# Nanobody substitutions at the surface of a Hahella host-attachment protein

The surface covered by the binder lay toward the C-terminal end of the target, the Hahella "protein required for attachment to host cells". It combined helical segments rich in basic residues with a loop bearing small hydrophobic and acidic side chains. The binder was a 114-residue nanobody.

Target sequence: MTTWVLAADTTHARLFSCDTPKGALQELETLTHPINRLMEQKIVSDRNGGMMNGSGNHSYGEADRKKHEEVERFAKRVNERLNEGLNKKQYDKLYILSEPTFLGVLRRQMNSNVRHCVAAEVDKNLTVHPVKDIRGHLPDYL

Starting nanobody: QVQLVESGGGLVQVGGSLRLSCVVSGSTLIYPLMGWYRQAPGKRREMVADIILGEPPNYAGSVKGRFTISRDNAKKTSYLQMNNVKPEDTGVYYCRLGGGADYWGQGTQVTVSS

Backbone model:
């Protein structure tokens, strides 16, 4: 019996395994989406440069649509990876810790087989946290 | 420790209504799949209804149109509204967290009397 744990946001998805119910997490891989990171950096830079005034705001609709499309693409990649692991019988139980908006996208796209393996979710962005902190948000017995 | 506590069971007349509740305590986690199962004496436990976050509810054919499952995520509670009950609805009703979590409640008795 193997548990997988996914810690994700719109730019990173860290995947872990745990082979024993009380064991430590072992990091398997990290998926990244560089275009989402570039879009986030640009939005933050625009805000810091005062682009929150009226002249900067008129372009947010197009930027938001492009960001949403790339988030959908990244969520699709993450869901495909989870489905691949399940088809290869690499896990039978899944925990997801994700930034709340991305969690909603993942949930909406997830196929039924993977969805039935999801034991529980945590709607927090923990992708930059040490693995021990991520483990601490999960039940003692996985 | 995750605990599921059912309530609302009891005696109900044929054609009547009952509302079952299941509260999840001892956890701050989100459980995507919540469900209700039932078991009559001498029979296997059977699915009655389940609901996955973000999807329409799913029902056993024998209860479709009569029973409604819903959930309140803030209260960590699932509900089973039982309308137009029949004698075959008699049994012990169990709340379940599914999707790999596999927690069960203690069960609540529903008895349909004629």
């Amino acid at each position: 019996m193997t548990t997988w744990v996914l810690a994700a946001d719109t730019t990173h998805a860290r995947l872990f395994s745990c082979d024993t119910p009380k064991g430590a997490l072992q990091e398997l891989e990290t998926l990244t989406h560089p275009i989402n990171r570039l879009m986030e950096q640009k939005i933050v830079s625009d805000r810091n440069g005062g682009m929150m005034n009226g002249s900067g705001n008129h372009s947010y609709g197009e930027a938001d649509r492009k960001k949403h499309e790339e988030v959908e693409r990244f969520a699709k990649r993450v869901n495909e990876r989870l489905n691949e692991g399940l088809n290869k019988k690499q896990y039978d139980k899944l925990y997801i810790l994700s930034e709340p908006t991305f969690l909603g996208v993942l949930r909406r796209q997830m196929n039924s087989n993977v969805r039935h393996c999801v034991a529980a979710e945590v709607d927090k962005n923990l992708t930059v946290h040490p693995v021990k902190d991520i483990r601490g948000h999960l039940p003692d017995y996985l | 420790q995750v605990q599921l506590v059912e309530s609302g069971g009891g005696l109900v007349q044929v054609g009547g209504s009952l509302r079952l509740s299941c509260v999840v305590s001892g956890s701050t986690l989100i459980y995507p799949l919540m469900g209700w199962y039932r078991q009559a004496p001498g029979k296997r436990r059977e699915m009655v209804a389940d609901i996955i976050l973000g999807e329409p509810p799913n029902y056993a054919g024998s209860v479709k149109g009569r029973f409604t499952i819903s959930r309140d995520n803030a209260k960590k509670t699932s509900y089973l509204q039982m309308n137009n009950v029949k004698p075959e609805d008699t049994g012990v009703y169990y709340c379940r967290l599914g999707g790999g979590a596999d927690y069960w409640g203690q069960g609540t008795q529903v008895t349909v009397s004629s």

Numbering runs sequentially along each chain and follows no antibody scheme. All structures and outcomes below were computed, and none was confirmed by experiment. Each candidate was built on the best design so far, the current lead, and compared with it.

## Gly99 to Leu

In the starting nanobody, Gly99 of CDR3 formed a backbone hydrogen bond with the target's Ala119. The main consequence of replacing it with Leu was a weaker predicted interaction. The candidate could not be placed reliably on the target. Such a close backbone approach may have left no room for a side chain.

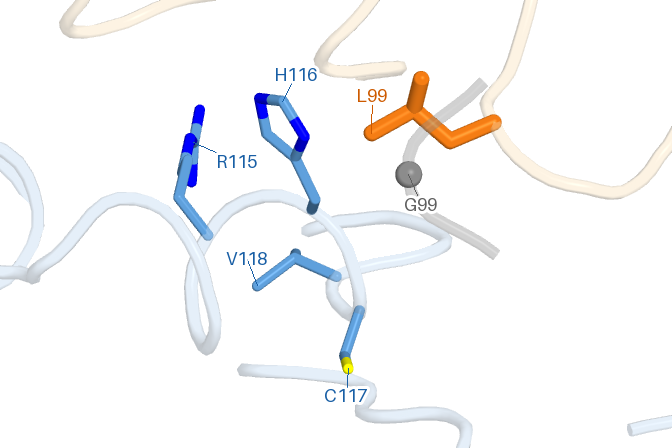
Gly99 to Leu near target Arg115, His116, Cys117 and Val118, with the old residue in gray, the new in orange and the target in blue. Dashes in these pictures mark polar contacts in a single prediction; only those that persist from model to model count as bonds in the text.

## Ile30 to Gly, Leu33 to Trp and Gly98 to Ile

In CDR1, Ile30 shared a backbone hydrogen bond with target Glu121 and lay against Glu121 and Asp123, while Leu33 met target His116. Gly98 of CDR3 only grazed target Val118 and Ala119. For this variant, the predicted strength of binding shrank sharply, and no dependable pose emerged. Lost packing and added bulk were both plausible causes, but could not be separated.

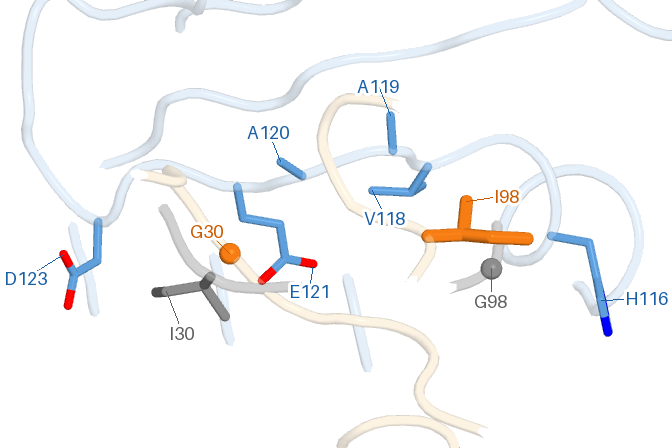
Ile30 to Gly and Gly98 to Ile, laid onto the earlier design's pose, near target His116, Val118, Ala119, Glu121 and Asp123.

## Ile30 to Arg and Tyr31 to Val

This candidate altered Ile30, beside the target's Glu121 and Asp123, and Tyr31, which rested on target Ala120. With these substitutions, modelled binding weakened greatly and the pose became uncertain. Arginine might have paired with the acidic residues, but any such benefit apparently failed to offset the loss of the original side chains.

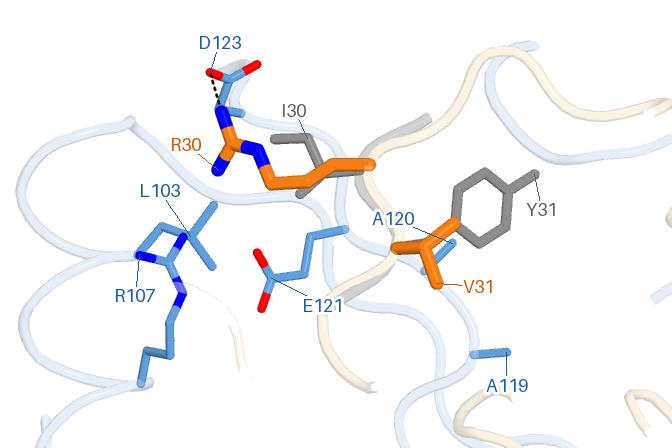
Ile30 to Arg and Tyr31 to Val near target Arg107, Ala120, Glu121 and Asp123.

## Leu29 to Phe and Tyr31 to Lys

Leu29 of CDR1 sat against target Ala120 and Pro139, and Tyr31 also covered Ala120. Computationally, the binder carrying Phe29 and Lys31 bound far less favorably than the current lead. It had no well-defined position on the target. A charged lysine may have suited the nonpolar alanine poorly, although Phe29 could have contributed.

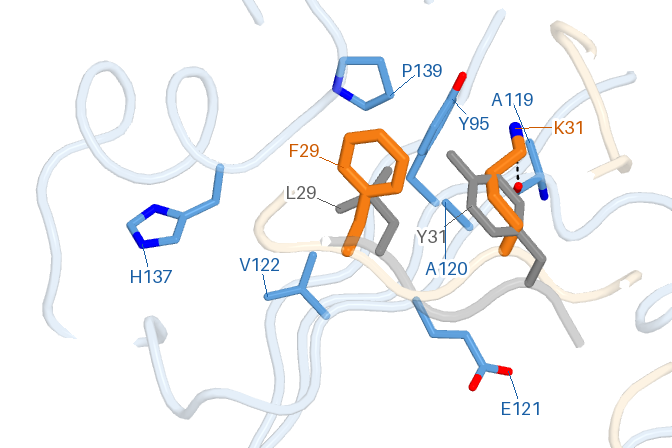
Leu29 to Phe and Tyr31 to Lys near target Ala120, Val122, His137 and Pro139.

## Ile52 to Trp, Asn58 to Lys and Gly100 to Pro

In CDR2, Ile52 contacted target Arg115 and His116, whereas Asn58 had no lasting contact. Gly100 of CDR3 only brushed target Lys93, His116 and Ala119. If tested, this candidate would be expected to come out ahead of the current lead, and all three substitutions were carried forward.

Trp52 kept the same partners and Lys58 still made no stable contact. Pro100 settled against target Lys93, His116, Cys117, Val118 and Ala119. Proline may have filled space and stiffened CDR3, though its share of the gain was not isolated.

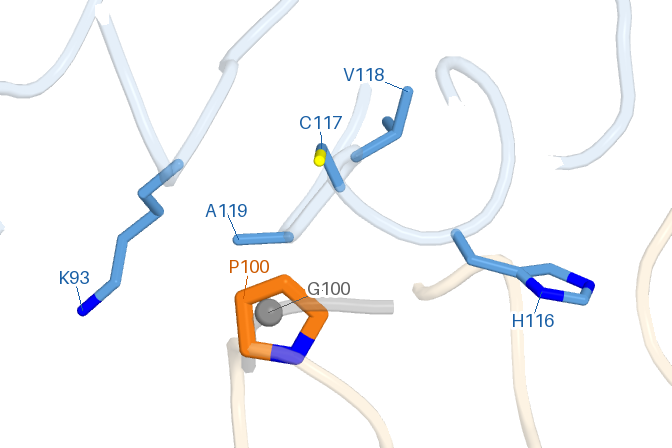
Gly100 to Pro beside target Lys93, His116, Cys117, Val118 and Ala119.

## Leu29 to Phe and Glu55 to Trp

Leu29 touched target Ala120 and Pro139. Glu55 of CDR2 lay along target Arg115, formed a salt bridge with it and hydrogen-bonded to His116. The variant's predicted affinity decreased.

Phe29 extended its contacts to target Val122 and Leu138. Trp55 gave up the salt bridge, lay against target Arg107 and Arg108, and hydrogen-bonded to the Arg107 backbone. Broader contact thus did not ensure a gain, and this pair alone could not show which substitution was at fault.

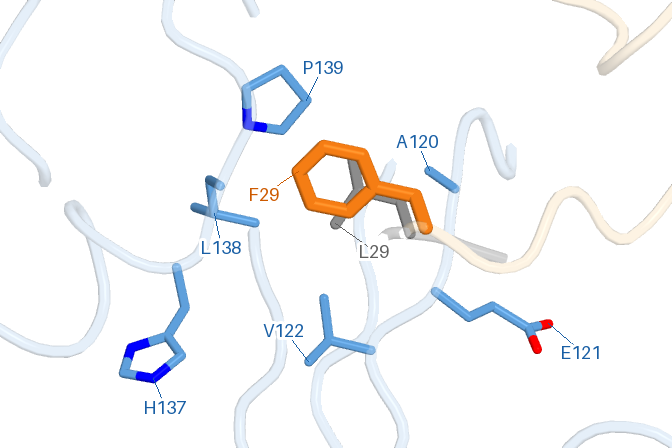
Leu29 to Phe beside target Ala120, Val122, Leu138 and Pro139.

## Ile30 to Leu

Ile30, with its backbone bond to target Glu121 and its packing against Glu121 and Asp123, was exchanged for its isomer. The notable effect was a weaker predicted interaction. Leu30 preserved its Glu121 contacts but lost Asp123, and the binder's Pro32 no longer lay against Glu121. Isoleucine branches closer to the backbone, which probably helped to seat this stretch of CDR1.

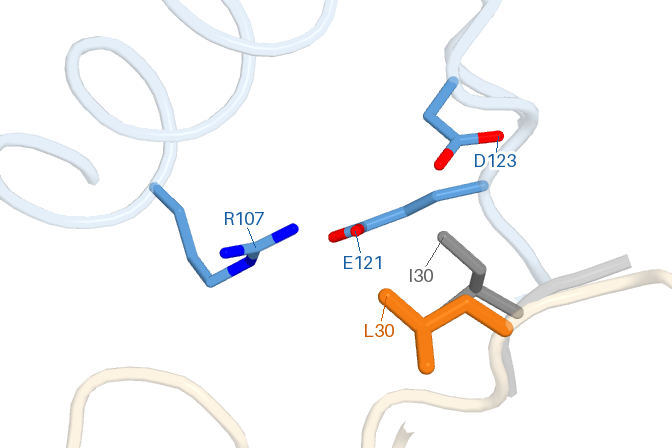
Ile30 to Leu near target Arg107, Glu121 and Asp123.

## Tyr31 to Thr

Here Tyr31, which covered target Ala120, was changed on its own. For the Thr31 variant, the computed strength of binding fell steeply, and no reliable pose was found. Together with the Val31 and Lys31 candidates, this suggested that the broad aromatic ring supplied a fit that smaller or more flexible side chains could not.

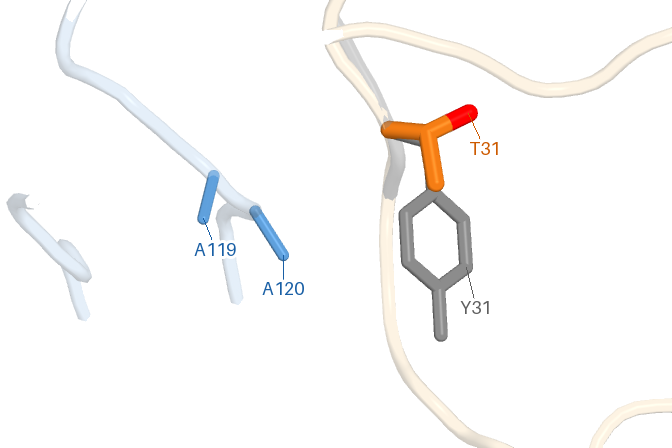
Tyr31 to Thr beside target Ala119 and Ala120.

## Leu29 to Val and Gly54 to Thr

Leu29 bridged target Ala120 and Pro139, while Gly54 of CDR2 lay just within reach of target Arg107 and Arg115. With Val29 and Thr54, predicted binding weakened markedly, and the nanobody's placement became doubtful. Valine may have been too short, or threonine may have strained a turn that needed glycine.

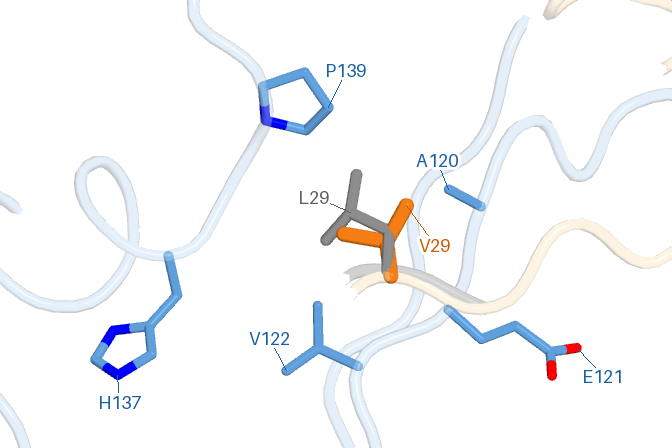
Leu29 to Val near target Ala120, Val122 and Pro139.

## Trp52 to Tyr and Ala101 to Val

Trp52 rested on target Arg115 and His116, and Ala101 of CDR3 by now made only marginal contact with target Ala119. Computationally, the binder carrying Tyr52 and Val101 compared favorably with the current lead, and replaced it.

Tyr52 packed against His116 alone, while Val101 made fuller contact with Ala119. A smaller ring might have fitted more easily, but the contacts did not establish the source of the gain.

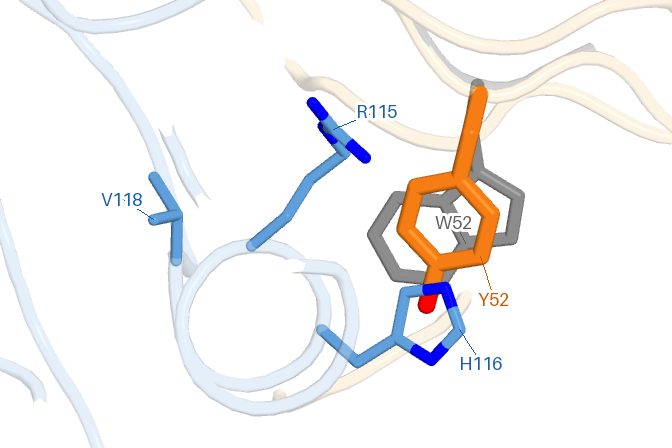
Trp52 to Tyr near target Arg115, His116 and Val118.

## Ile30 to Leu alongside Tyr52 and Val101

Ile30 still lay against target Glu121 and Asp123 when leucine was tried in this background. In a test, the candidate would be expected to fall behind the current lead. Leu30 retained only the backbone hydrogen bond to Glu121, again implying that side-chain shape mattered as well as hydrophobicity.

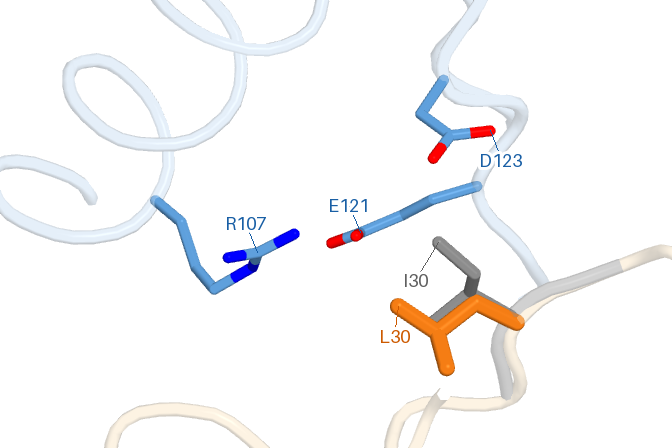
Ile30 to Leu with target Arg107, Glu121 and Asp123.

## Gly54 to Arg, Glu55 to Thr and Val101 to Ile

Gly54 skirted target Arg107 and Arg115, Glu55 engaged target Arg115 and His116, and Val101 touched target Ala119. The variant's predicted affinity dropped substantially.

Arg54 placed a positive charge near Arg107, Thr55 scarcely reached Arg115, and the binder's Tyr52 lost His116. Ile101 added contact with target Lys93. Repulsion and an uncompensated loss of the salt bridge were likely, though unseparated, causes.

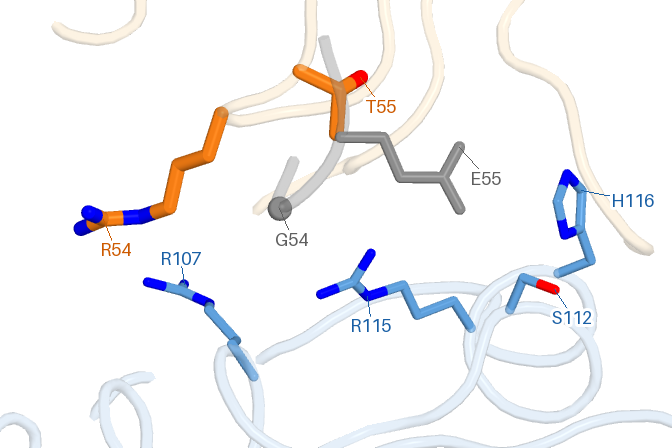
Gly54 to Arg and Glu55 to Thr near target Arg107, Arg115 and His116.

## Leu53 to Asp

Leu53 of CDR2 lay against target Arg107. The point to note about Asp53 was that it greatly weakened the modelled interaction. It formed a salt bridge with Arg107, but also came close to the negative charge of target Glu121. That repulsion, along with the loss of nonpolar packing, probably outweighed the new ion pair.

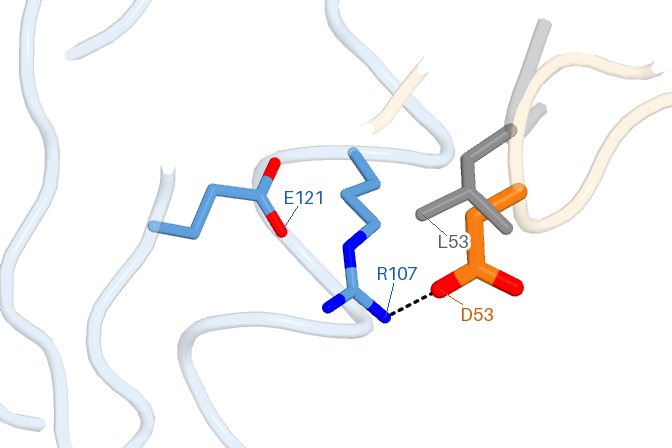
Leu53 to Asp near target Arg107 and Glu121.

## Glu55 to Trp

Glu55, salt-bridged to target Arg115 and hydrogen-bonded to His116, was now replaced alone. For the Trp55 variant, the predicted strength of binding grew considerably, and it became the current lead.

Trp55 lay against target Arg108 and Arg115 and hydrogen-bonded to the Arg107 backbone. The binder's Tyr52 exchanged His116 for packing on Arg107 and a hydrogen bond to the Arg115 backbone. Aromatic rings pack well against arginine, and here the two seemed to cooperate. The earlier decline with Trp55 may therefore have reflected Phe29 or a different background, notably Trp52.

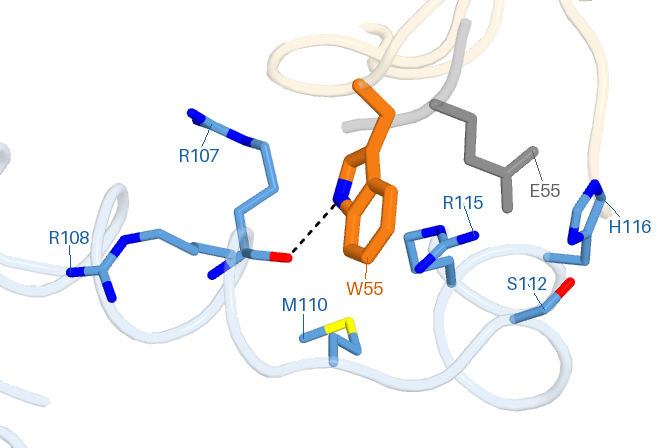
Glu55 to Trp among target Arg107, Arg108, Arg115 and His116.

## Val101 to Ala

Val101, which packed against target Ala119, was returned to alanine. With this substitution, predicted binding held about steady, and the current lead kept its valine. Ala101 made only slight contact with Ala119, so this packing appeared dispensable. That pointed to Tyr52 as the source of the earlier joint gain, although the background had since changed.

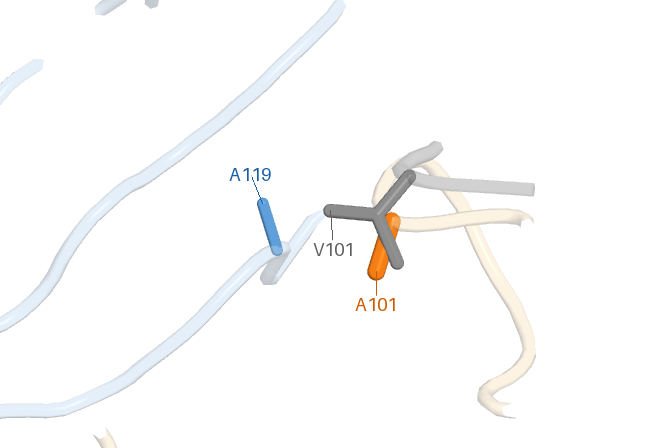
Val101 to Ala beside target Ala119.

## What the predictions favored

The best design overall carried Tyr52, Trp55, Lys58, Pro100 and Val101. Its interface was modelled with confidence, and it was predicted to bind far better than the starting nanobody.

Final nanobody: QVQLVESGGGLVQVGGSLRLSCVVSGSTLIYPLMGWYRQAPGKRREMVADIYLGWPPKYAGSVKGRFTISRDNAKKTSYLQMNNVKPEDTGVYYCRLGGPVDYWGQGTQVTVSS

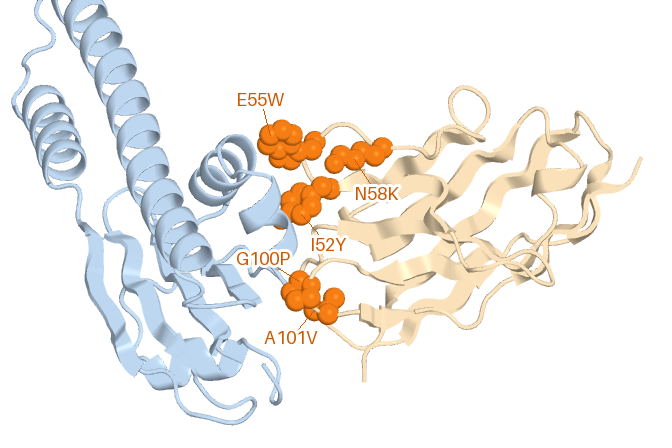
The final complex, with the target in pale blue, the binder in pale orange and side chains that differ from the start as orange spheres.

Along the target loop around Ala120 to Asp123, the predictions favored the original CDR1: Leu29 reaching Pro139, aromatic Tyr31 over Ala120, and β-branched Ile30 with Pro32 against Glu121. At target Arg107, Arg108 and Arg115, they favored uncharged CDR2 side chains, namely nonpolar Leu53 and the aromatic pair Tyr52 and Trp55, both of which hydrogen-bonded to the target backbone. In CDR3, the favored designs kept Gly99 and set compact Pro100 against target Lys93 and Cys117 to Ala119, while position 101 accepted alanine or valine.

The predictions argued against reshaping Ile30, removing the Tyr31 ring, putting a bulky residue at 99 or placing an acid at 53 near target Glu121. Changes to Leu29 and Gly54, including a positive charge beside target Arg107, also accompanied poorer outcomes, but were tried only in combination.